A tryptophan on a β-strand is the landmark of this site on an Hfq-related domain-containing protein from Gloeobacterales. The binder is a nanobody whose CDR3 pairs with that strand, backbone to backbone, while CDR2 reaches toward an acidic patch nearby. All structures and binding effects described here are computed, and none is measured.

Target sequence: MSPLDLSLPSTRYLQTLIRDQVPVQLTTLTGENLNGRLRWQDGECLCLACGDGEILLWRSAVATVRPRIA

Starting nanobody: QVQLVETGGGLVQAGGSLRLSCAASGRSISRFVLAWFRQAPGTEREFVALILSNGRPNYADSVKGRFVISRDNDKNMAYLQMNSLKSEDTAIYYCGAFDPGTGIVRIRYDGVDYWGQGTQVTVSS

Here is the predicted structure of the unmutated complex.
Amino acid sequence: MSPLDLSLPSTRYLQTLIRDQVPVQLTTLTGENLNGRLRWQDGECLCLACGDGEILLWRSAVATVRPRIA
Amino acid sequence: QVQLVETGGGLVQAGGSLRLSCAASGRSISRFVLAWFRQAPGTEREFVALILSNGRPNYADSVKGRFVISRDNDKNMAYLQMNSLKSEDTAIYYCGAFDPGTGIVRIRYDGVDYWGQGTQVTVSS
């Protein structure tokens, strides 16, 4: 199990998005846009809650994560 | 091509335990995400637990603290230890495998790449 590296600014930023349940748009390296809220993260994956389901994304497959403007 | 076969189902009293096994053949499962889903009559298959190739588990809220998923890549096996069973856990339990491919896995029954045939678990009072 890979530990979460809290020394990284990107990890800490993602933790604030999880903590505050901020709506986000996540873009994959293949160009797909996914809208939801991050549920959790670990050293390898992000979990994005989309509608009634969840999507696991390996960090290496993620291009961007940005807050959605409401 | 991966084939999955579940064993270990049966009748158990409420509060009891069962251990389900999922035997894979055809290919090594070491790179796959392995999961258990369940289906009660008149419902859709629902997610129970998954375990990443690196051994990290994730659970549905309804089973957290009671069920433990594990894997043994050398034996090409996945397991589900079910403790403190309730009547609500009665269902057919299915082993599934997700190919992480592009690094995206949708945790839904229609996202599963390979299914087993299922094993019945019945919890009596």
């Amino acid at each position: 199990m890979s530990p979460l590296d809290l020394s990284l600014p990107s990890t800490r930023y993602l933790q604030t998005l999880i903590r505050d349940q901020v709506p986000v748009q996540l873009t994959t390296l293949t160009g797909e846009n996914l809208n939801g809220r991050l549920r959790w993260q670990d050293g390898e994956c992000l979990c994005l809650a989309c509608g009634d389901g969840e999507i696991l994304l390996w960090r290496s497959a993620v291009a961007t994560v940005r807050p959605r403007i409401a | 091509q991966v084939q999955l076969v579940e064993t270990g189902g049966g009748l158990v009293q409420a509060g009891g335990s069962l251990r389900l096994s999922c035997a894979a053949s055809g290919r090594s499962i070491s790179r796959f995400v392995l999961a258990w889903f369940r289906q009660a009559p008149g419902t859709e298959r629902e997610f129970v637990a998954l375990i990443l190739s690196n051994g990290r588990p994730n659970y549905a809220d309804s089973v957290k603290g009671r069920f433990v998923i594990s894997r043994d890549n050398d034996k090409n096996m996945a397991y589900l230890q079910m403790n403190s069973l309730k009547s609500e856990d009665t269902a057919i339990y299915y082993c599934g495998a997700f190919d992480p491919g592009t690094g995206i896995v949708r945790i839904r029954y229609d996202g599963v790449d390979y299914w087993g045939q299922g094993t019945q678990v019945t919890v009596s009072s």

Residues are numbered sequentially along each chain, without an antibody numbering scheme. Replacements are always in the binder, and each candidate is built from and compared with the best design so far.

The first candidate carries p.Arg106Leu in CDR3, where the arginine forms a salt bridge with target Glu32 and rests against target Ile55. The replacement is predicted to impair binding severely, and no reliable bound arrangement emerges. Leucine could offer Ile55 a hydrophobic partner but cannot pair with a carboxylate, so the lost charge is a likely cause.

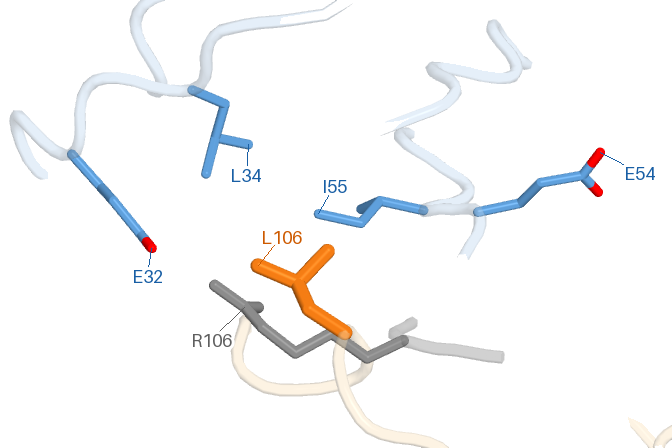
p.Arg106Leu is laid onto the earlier design's pose near target Glu32 and Ile55, with the old side chain gray, the new one orange and target residues blue. These views use one predicted model apiece and draw its polar contacts as dashes; the discussion ignores those that don't recur across predictions.

Next door, p.Ile107Met changes a residue that makes a backbone hydrogen bond with target Glu54 and lies against Glu54 and Leu56. This candidate is a far poorer predicted binder, with no dependable placement. Methionine is longer and lacks isoleucine's β-branch, which may help hold this stretch in strand form.

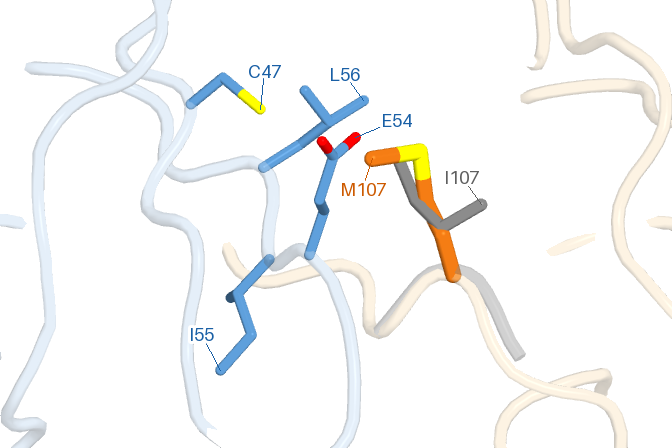
p.Ile107Met is shown with target Cys47, Glu54, Ile55 and Leu56.

One candidate combines p.Arg56Pro, p.Ile104Met and p.Val105Leu. In CDR2, Arg56 contacts target Met1 and Trp40 and forms a salt bridge with Asp42. In CDR3, Ile104 sits on target Thr28 and Leu57, while Val105 bonds to the backbone of target Leu56 and leans on Trp58. Predicted binding is greatly impaired, and the complex is uncertain. A charge and two β-branched side chains go at once, so no single replacement can be blamed.

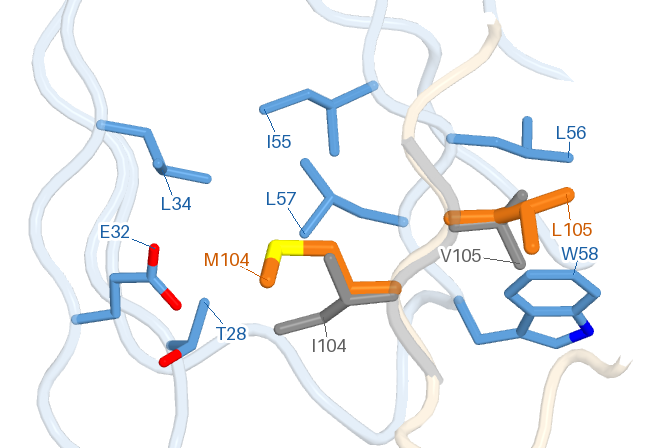
p.Ile104Met and p.Val105Leu appear among target Thr28, Ile55, Leu56, Leu57 and Trp58.

On its own, p.Arg56Met swaps the CDR2 arginine that touches target Met1, Trp40 and Asp42 for a long, neutral side chain. The result is a poorer predicted binder whose position on the target is unresolved. Methionine keeps much of the reach, which suggests that the positive charge matters beside this acidic patch.

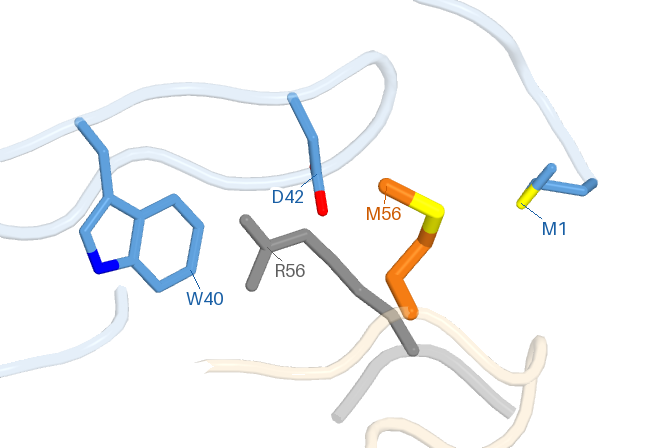
p.Arg56Met is shown near target Met1, Trp40 and Asp42.

With p.Leu50Thr, a CDR2 leucine resting on target Leu56 becomes smaller and more polar. Predicted binding is essentially unchanged, and the best design so far stays in place. The threonine makes no persistent contact with the target, so the leucine's contact seems to contribute little.

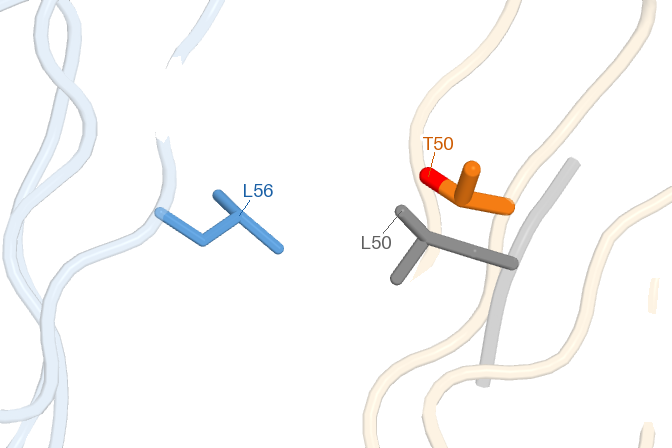
p.Leu50Thr is shown beside target Leu56.

Back in CDR3, p.Ile107Val removes one carbon from the residue that bonds to target Glu54 and lies against Glu54 and Leu56. This is predicted to improve binding, and the candidate becomes the best design so far. Valine keeps those contacts. Elsewhere, binder Leu52 meets target Cys45, binder Asn58 hydrogen-bonds to target Trp40, and binder Val105 settles against target Leu56. Unlike methionine, valine retains the β-branch, and its smaller size may let the surfaces sit closer.

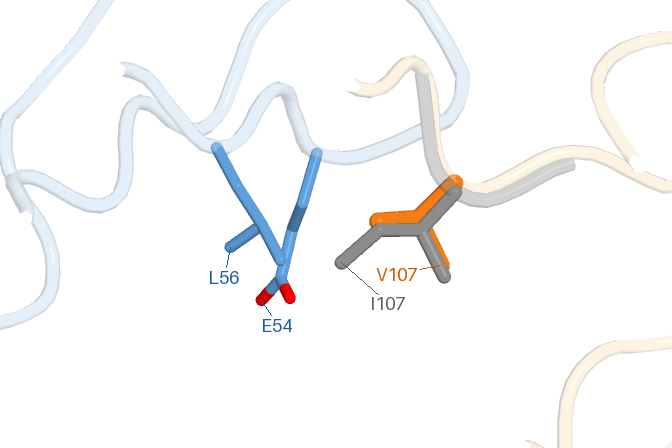
p.Ile107Val is shown with target Glu54 and Leu56.

The replacement p.Arg106Phe puts an aromatic ring where arginine pairs with target Glu32 and touches Ile55. Binding is predicted to be heavily impaired, and the nanobody cannot be placed with confidence. Like leucine, phenylalanine leaves Glu32 without its partner, again pointing to a need for charge.

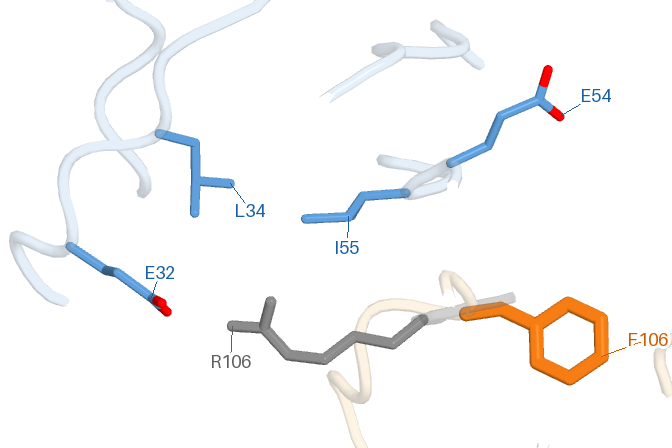
p.Arg106Phe is laid onto the earlier design's pose near target Glu32, Leu34 and Ile55.

In p.Gly103Trp, the largest side chain replaces a CDR3 glycine whose backbone hydrogen-bonds to that of target Trp58. The candidate is a much poorer predicted binder and has no trustworthy bound structure. The close backbone approach may leave no room for an indole, or the loop may need glycine's conformational freedom.

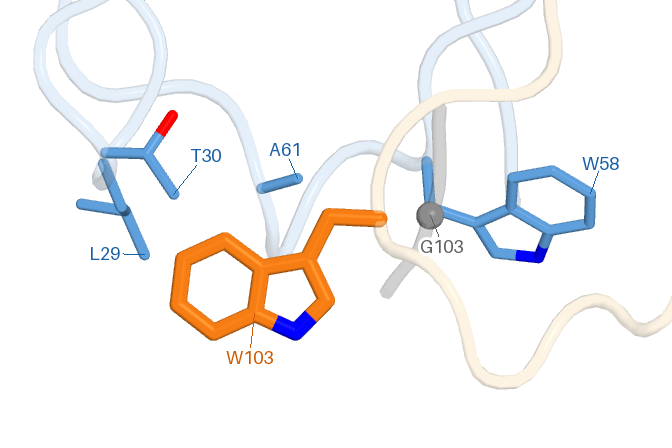
p.Gly103Trp is shown among target Leu29, Thr30, Trp58 and Ala61.

The combination of p.Val33Ile, p.Pro100Asn and p.Gly103Ala alters the surroundings of target Trp58. Val33 in CDR1 and Pro100 in CDR3 both press against it, and Gly103 bonds to its backbone. Together the replacements are predicted to impair binding sharply, leaving the docking uncertain. They may spoil the fit around the tryptophan, although their separate effects are unknown.

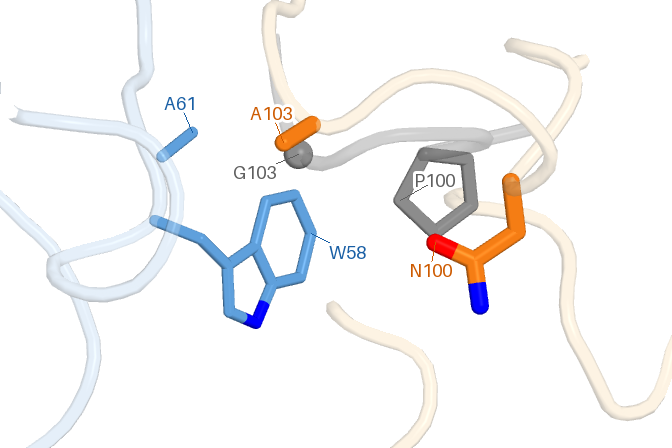
p.Gly103Ala and p.Pro100Asn appear with target Trp58 and Ala61.

Further along CDR3, p.Tyr109Pro changes a residue with no lasting target contact. This is a better predicted binder and is carried forward alongside Val107. Proline makes no regular contact either, so the contacts do not explain the gain. Its ring restricts the backbone and might steady the loop in its bound shape.

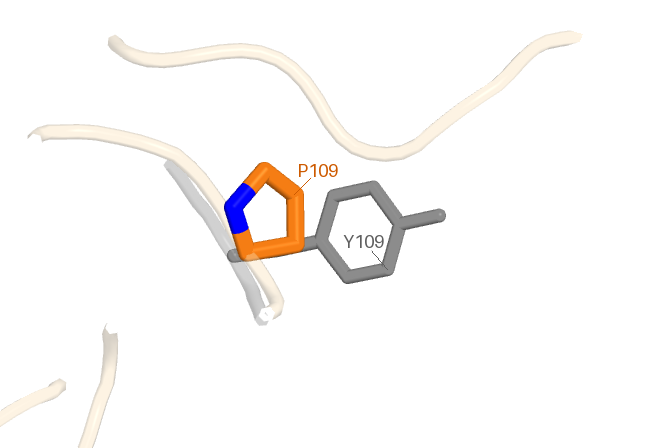
p.Tyr109Pro is shown with no target residue close enough to be drawn.

Next, p.Ile104Trp enlarges the CDR3 side chain that sits on target Thr28 and Leu57. A large impairment of binding is predicted. The tryptophan contacts target Glu32, Ile55 and Leu57, and binder Arg108 gains a salt bridge with target Asp52. However, binder Arg106 loses its bridge to Glu32, and binder Val105 leaves target Trp58. The bulky ring appears to disturb neighboring interactions worth more than those it adds.

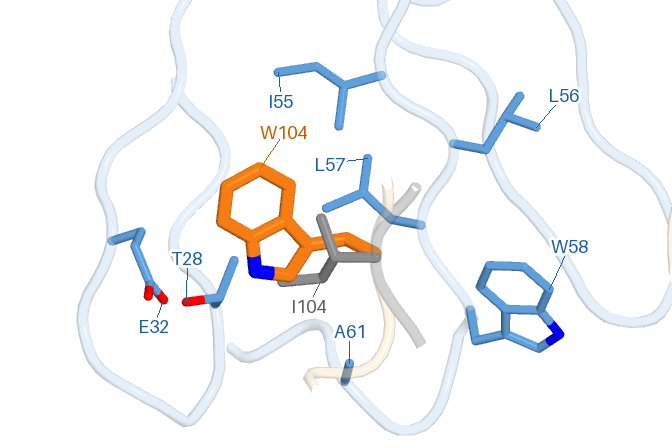
p.Ile104Trp is shown among target Thr28, Glu32, Ile55, Leu57 and Trp58.

In CDR2, p.Asn58Leu replaces an asparagine that now hydrogen-bonds to target Glu54. The candidate is neither a better nor a poorer predicted binder, and it is not kept. Leucine only grazes target Trp40 and Glu54. The hydrogen bond seems dispensable, perhaps because water serves the glutamate equally well.

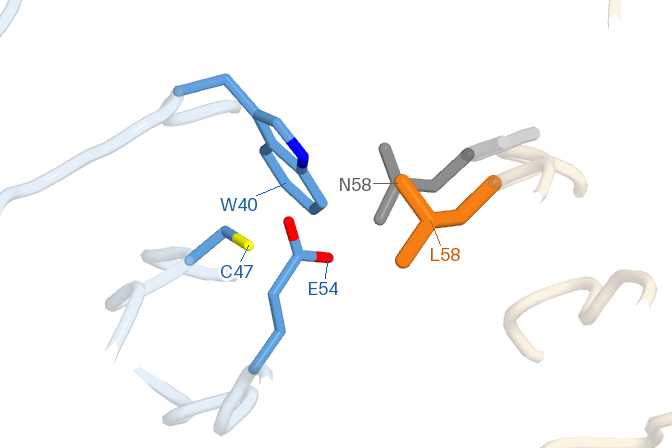
p.Asn58Leu is shown near target Trp40, Cys47 and Glu54.

Another candidate joins p.Asn54Gln, p.Arg106Glu and p.Val107Ile. Asn54 in CDR2 now just brushes target Met1, Asp42 and Glu44, Arg106 pairs with target Glu32, and Val107 lies along target Glu54 and Leu56. The set gives a far poorer predicted binder with no convincing complex. Placing a negative charge opposite Glu32 is the likeliest culprit, given the earlier results at binder position 106, but its effect is not isolated.

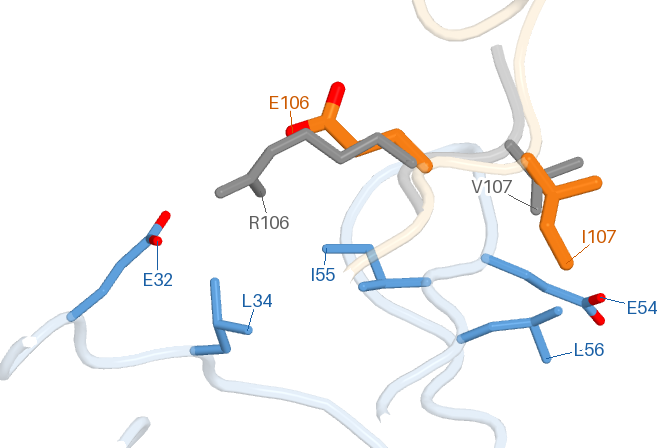
p.Val107Ile and p.Arg106Glu appear with target Glu32, Glu54, Ile55 and Leu56.

The replacement p.Arg56Pro returns by itself, at a point when the arginine lies against target Trp40 and Asp42. It is predicted to impair binding greatly. Proline makes only glancing contact with Asp42. Like methionine it removes the positive charge, and it also gives up reach and constrains the CDR2 backbone, any of which could contribute.

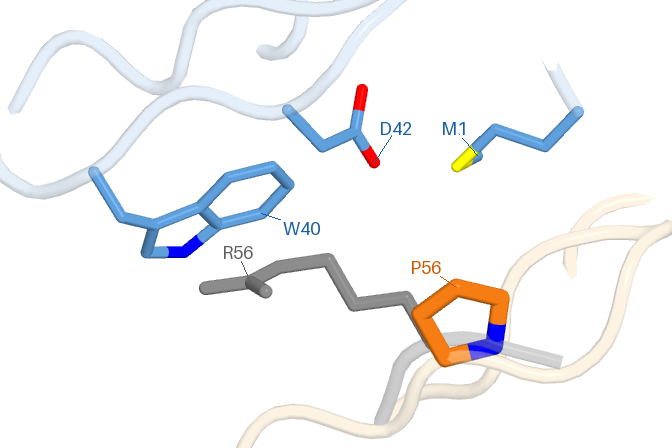
p.Arg56Pro is shown near target Met1, Trp40 and Asp42.

A further candidate brings together p.Ser28Gly, p.Leu52Arg and p.Asn54Thr. Ser28 in CDR1 has no sustained target contact. In CDR2, Leu52 skims target Trp40, Asp42, Cys45 and Leu56, and Asn54 lightly touches target Met1, Asp42 and Glu44. The combination is predicted to improve binding greatly and becomes the best design so far.

Binder Arg52 forms salt bridges with target Asp42 and Glu44 and lies across Cys45, Leu56 and Trp58. Binder Thr54 hydrogen-bonds to target Glu44, while Gly28 has no steady contact. Binder Arg56 trades its packing on target Trp40 and Asp42 for a salt bridge with Glu44 and a hydrogen bond to the Ser2 backbone, and binder Asn58 loses its bond to target Glu54. Better pairing with the acidic patch probably explains the gain, though no replacement is tested alone.

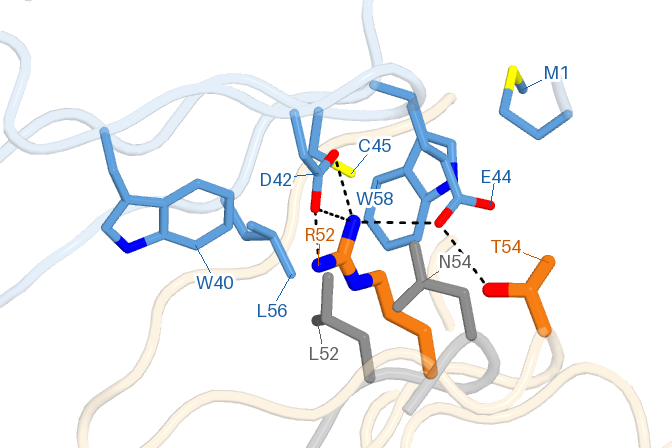
p.Leu52Arg and p.Asn54Thr are shown with target Asp42, Glu44, Cys45, Leu56 and Trp58.

The candidate with p.Asn58Lys, p.Thr102Val and p.Arg108Ser touches both CDR2 and CDR3. Asn58 now rests on target Trp40, while Thr102 and Arg108 make marginal contact with target Ala61 and Asp52, respectively. It is a much poorer predicted binder, and its bound geometry is unreliable. These modest contacts do not explain so large a loss, and the cause remains open.

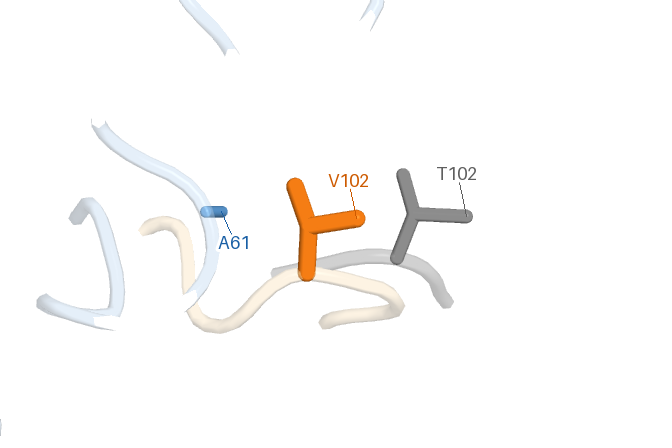
p.Thr102Val is laid onto the earlier design's pose beside target Ala61.

The replacements p.Leu50Val, p.Thr54Leu and p.Ile104His also come as a set. Leu50 touches target Leu56, Thr54 hydrogen-bonds to target Glu44, and Ile104 sits on target Thr28 and Leu57. Binding is predicted to be strongly impaired, with no credible placement. Leucine cannot keep the bond to Glu44, and histidine brings a polar ring where tryptophan already fits poorly. Either might matter, but the effects cannot be separated.

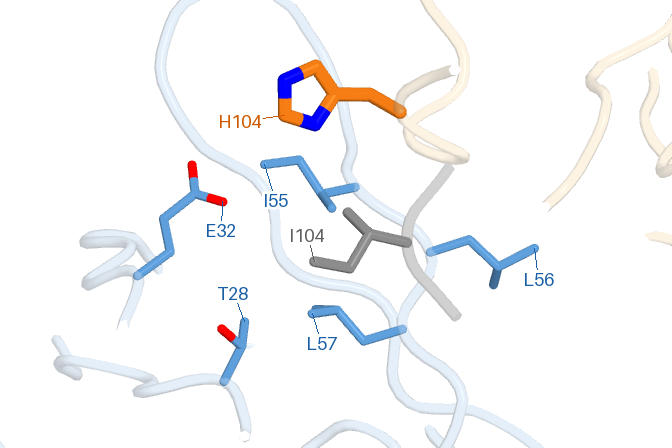
p.Ile104His is laid onto the earlier design's pose near target Thr28, Glu32 and Leu57.

The best design overall carries p.Ser28Gly, p.Leu52Arg, p.Asn54Thr, p.Ile107Val and p.Tyr109Pro. It is a far better predicted binder than the starting nanobody, and its interface is modelled with confidence.

Final sequence: QVQLVETGGGLVQAGGSLRLSCAASGRGISRFVLAWFRQAPGTEREFVALIRSTGRPNYADSVKGRFVISRDNDKNMAYLQMNSLKSEDTAIYYCGAFDPGTGIVRVRPDGVDYWGQGTQVTVSS

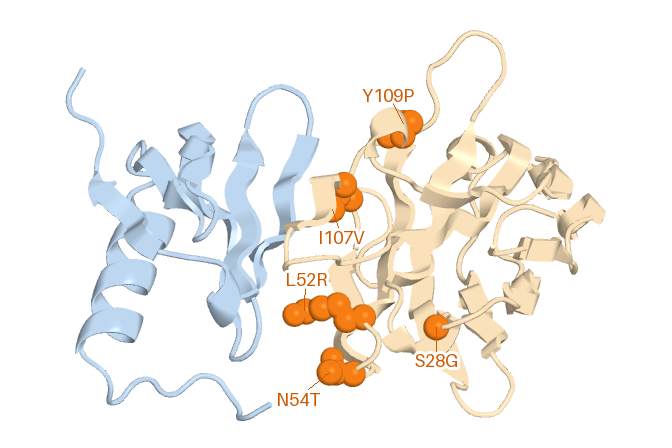
The whole final complex is shown with the target pale blue, the binder pale orange and side chains that differ from the start as orange spheres.

For this target, the predictions favor a CDR3 that pairs with the strand from target Glu54 to Trp58 through the backbones of binder positions 103, 105 and 107. They favor glycine at 103, compact β-branched side chains at 104, 105 and 107, and arginine at 106 facing target Glu32. Proline at binder position 109 helps without a steady contact, and binder Val33 and Pro100 remain against target Trp58.

In CDR2, the favored arrangement offers target Asp42 and Glu44 positive charges and a hydrogen-bond donor: arginines at binder positions 52 and 56 and threonine at 54, with 52 and 54 supported only as part of a combination. Binder positions 50 and 58 each tolerate a substitution. The predictions argue against removing the arginine at binder position 56 or 106, placing bulky rings at 103 or 104, and putting a long, flexible side chain at 107.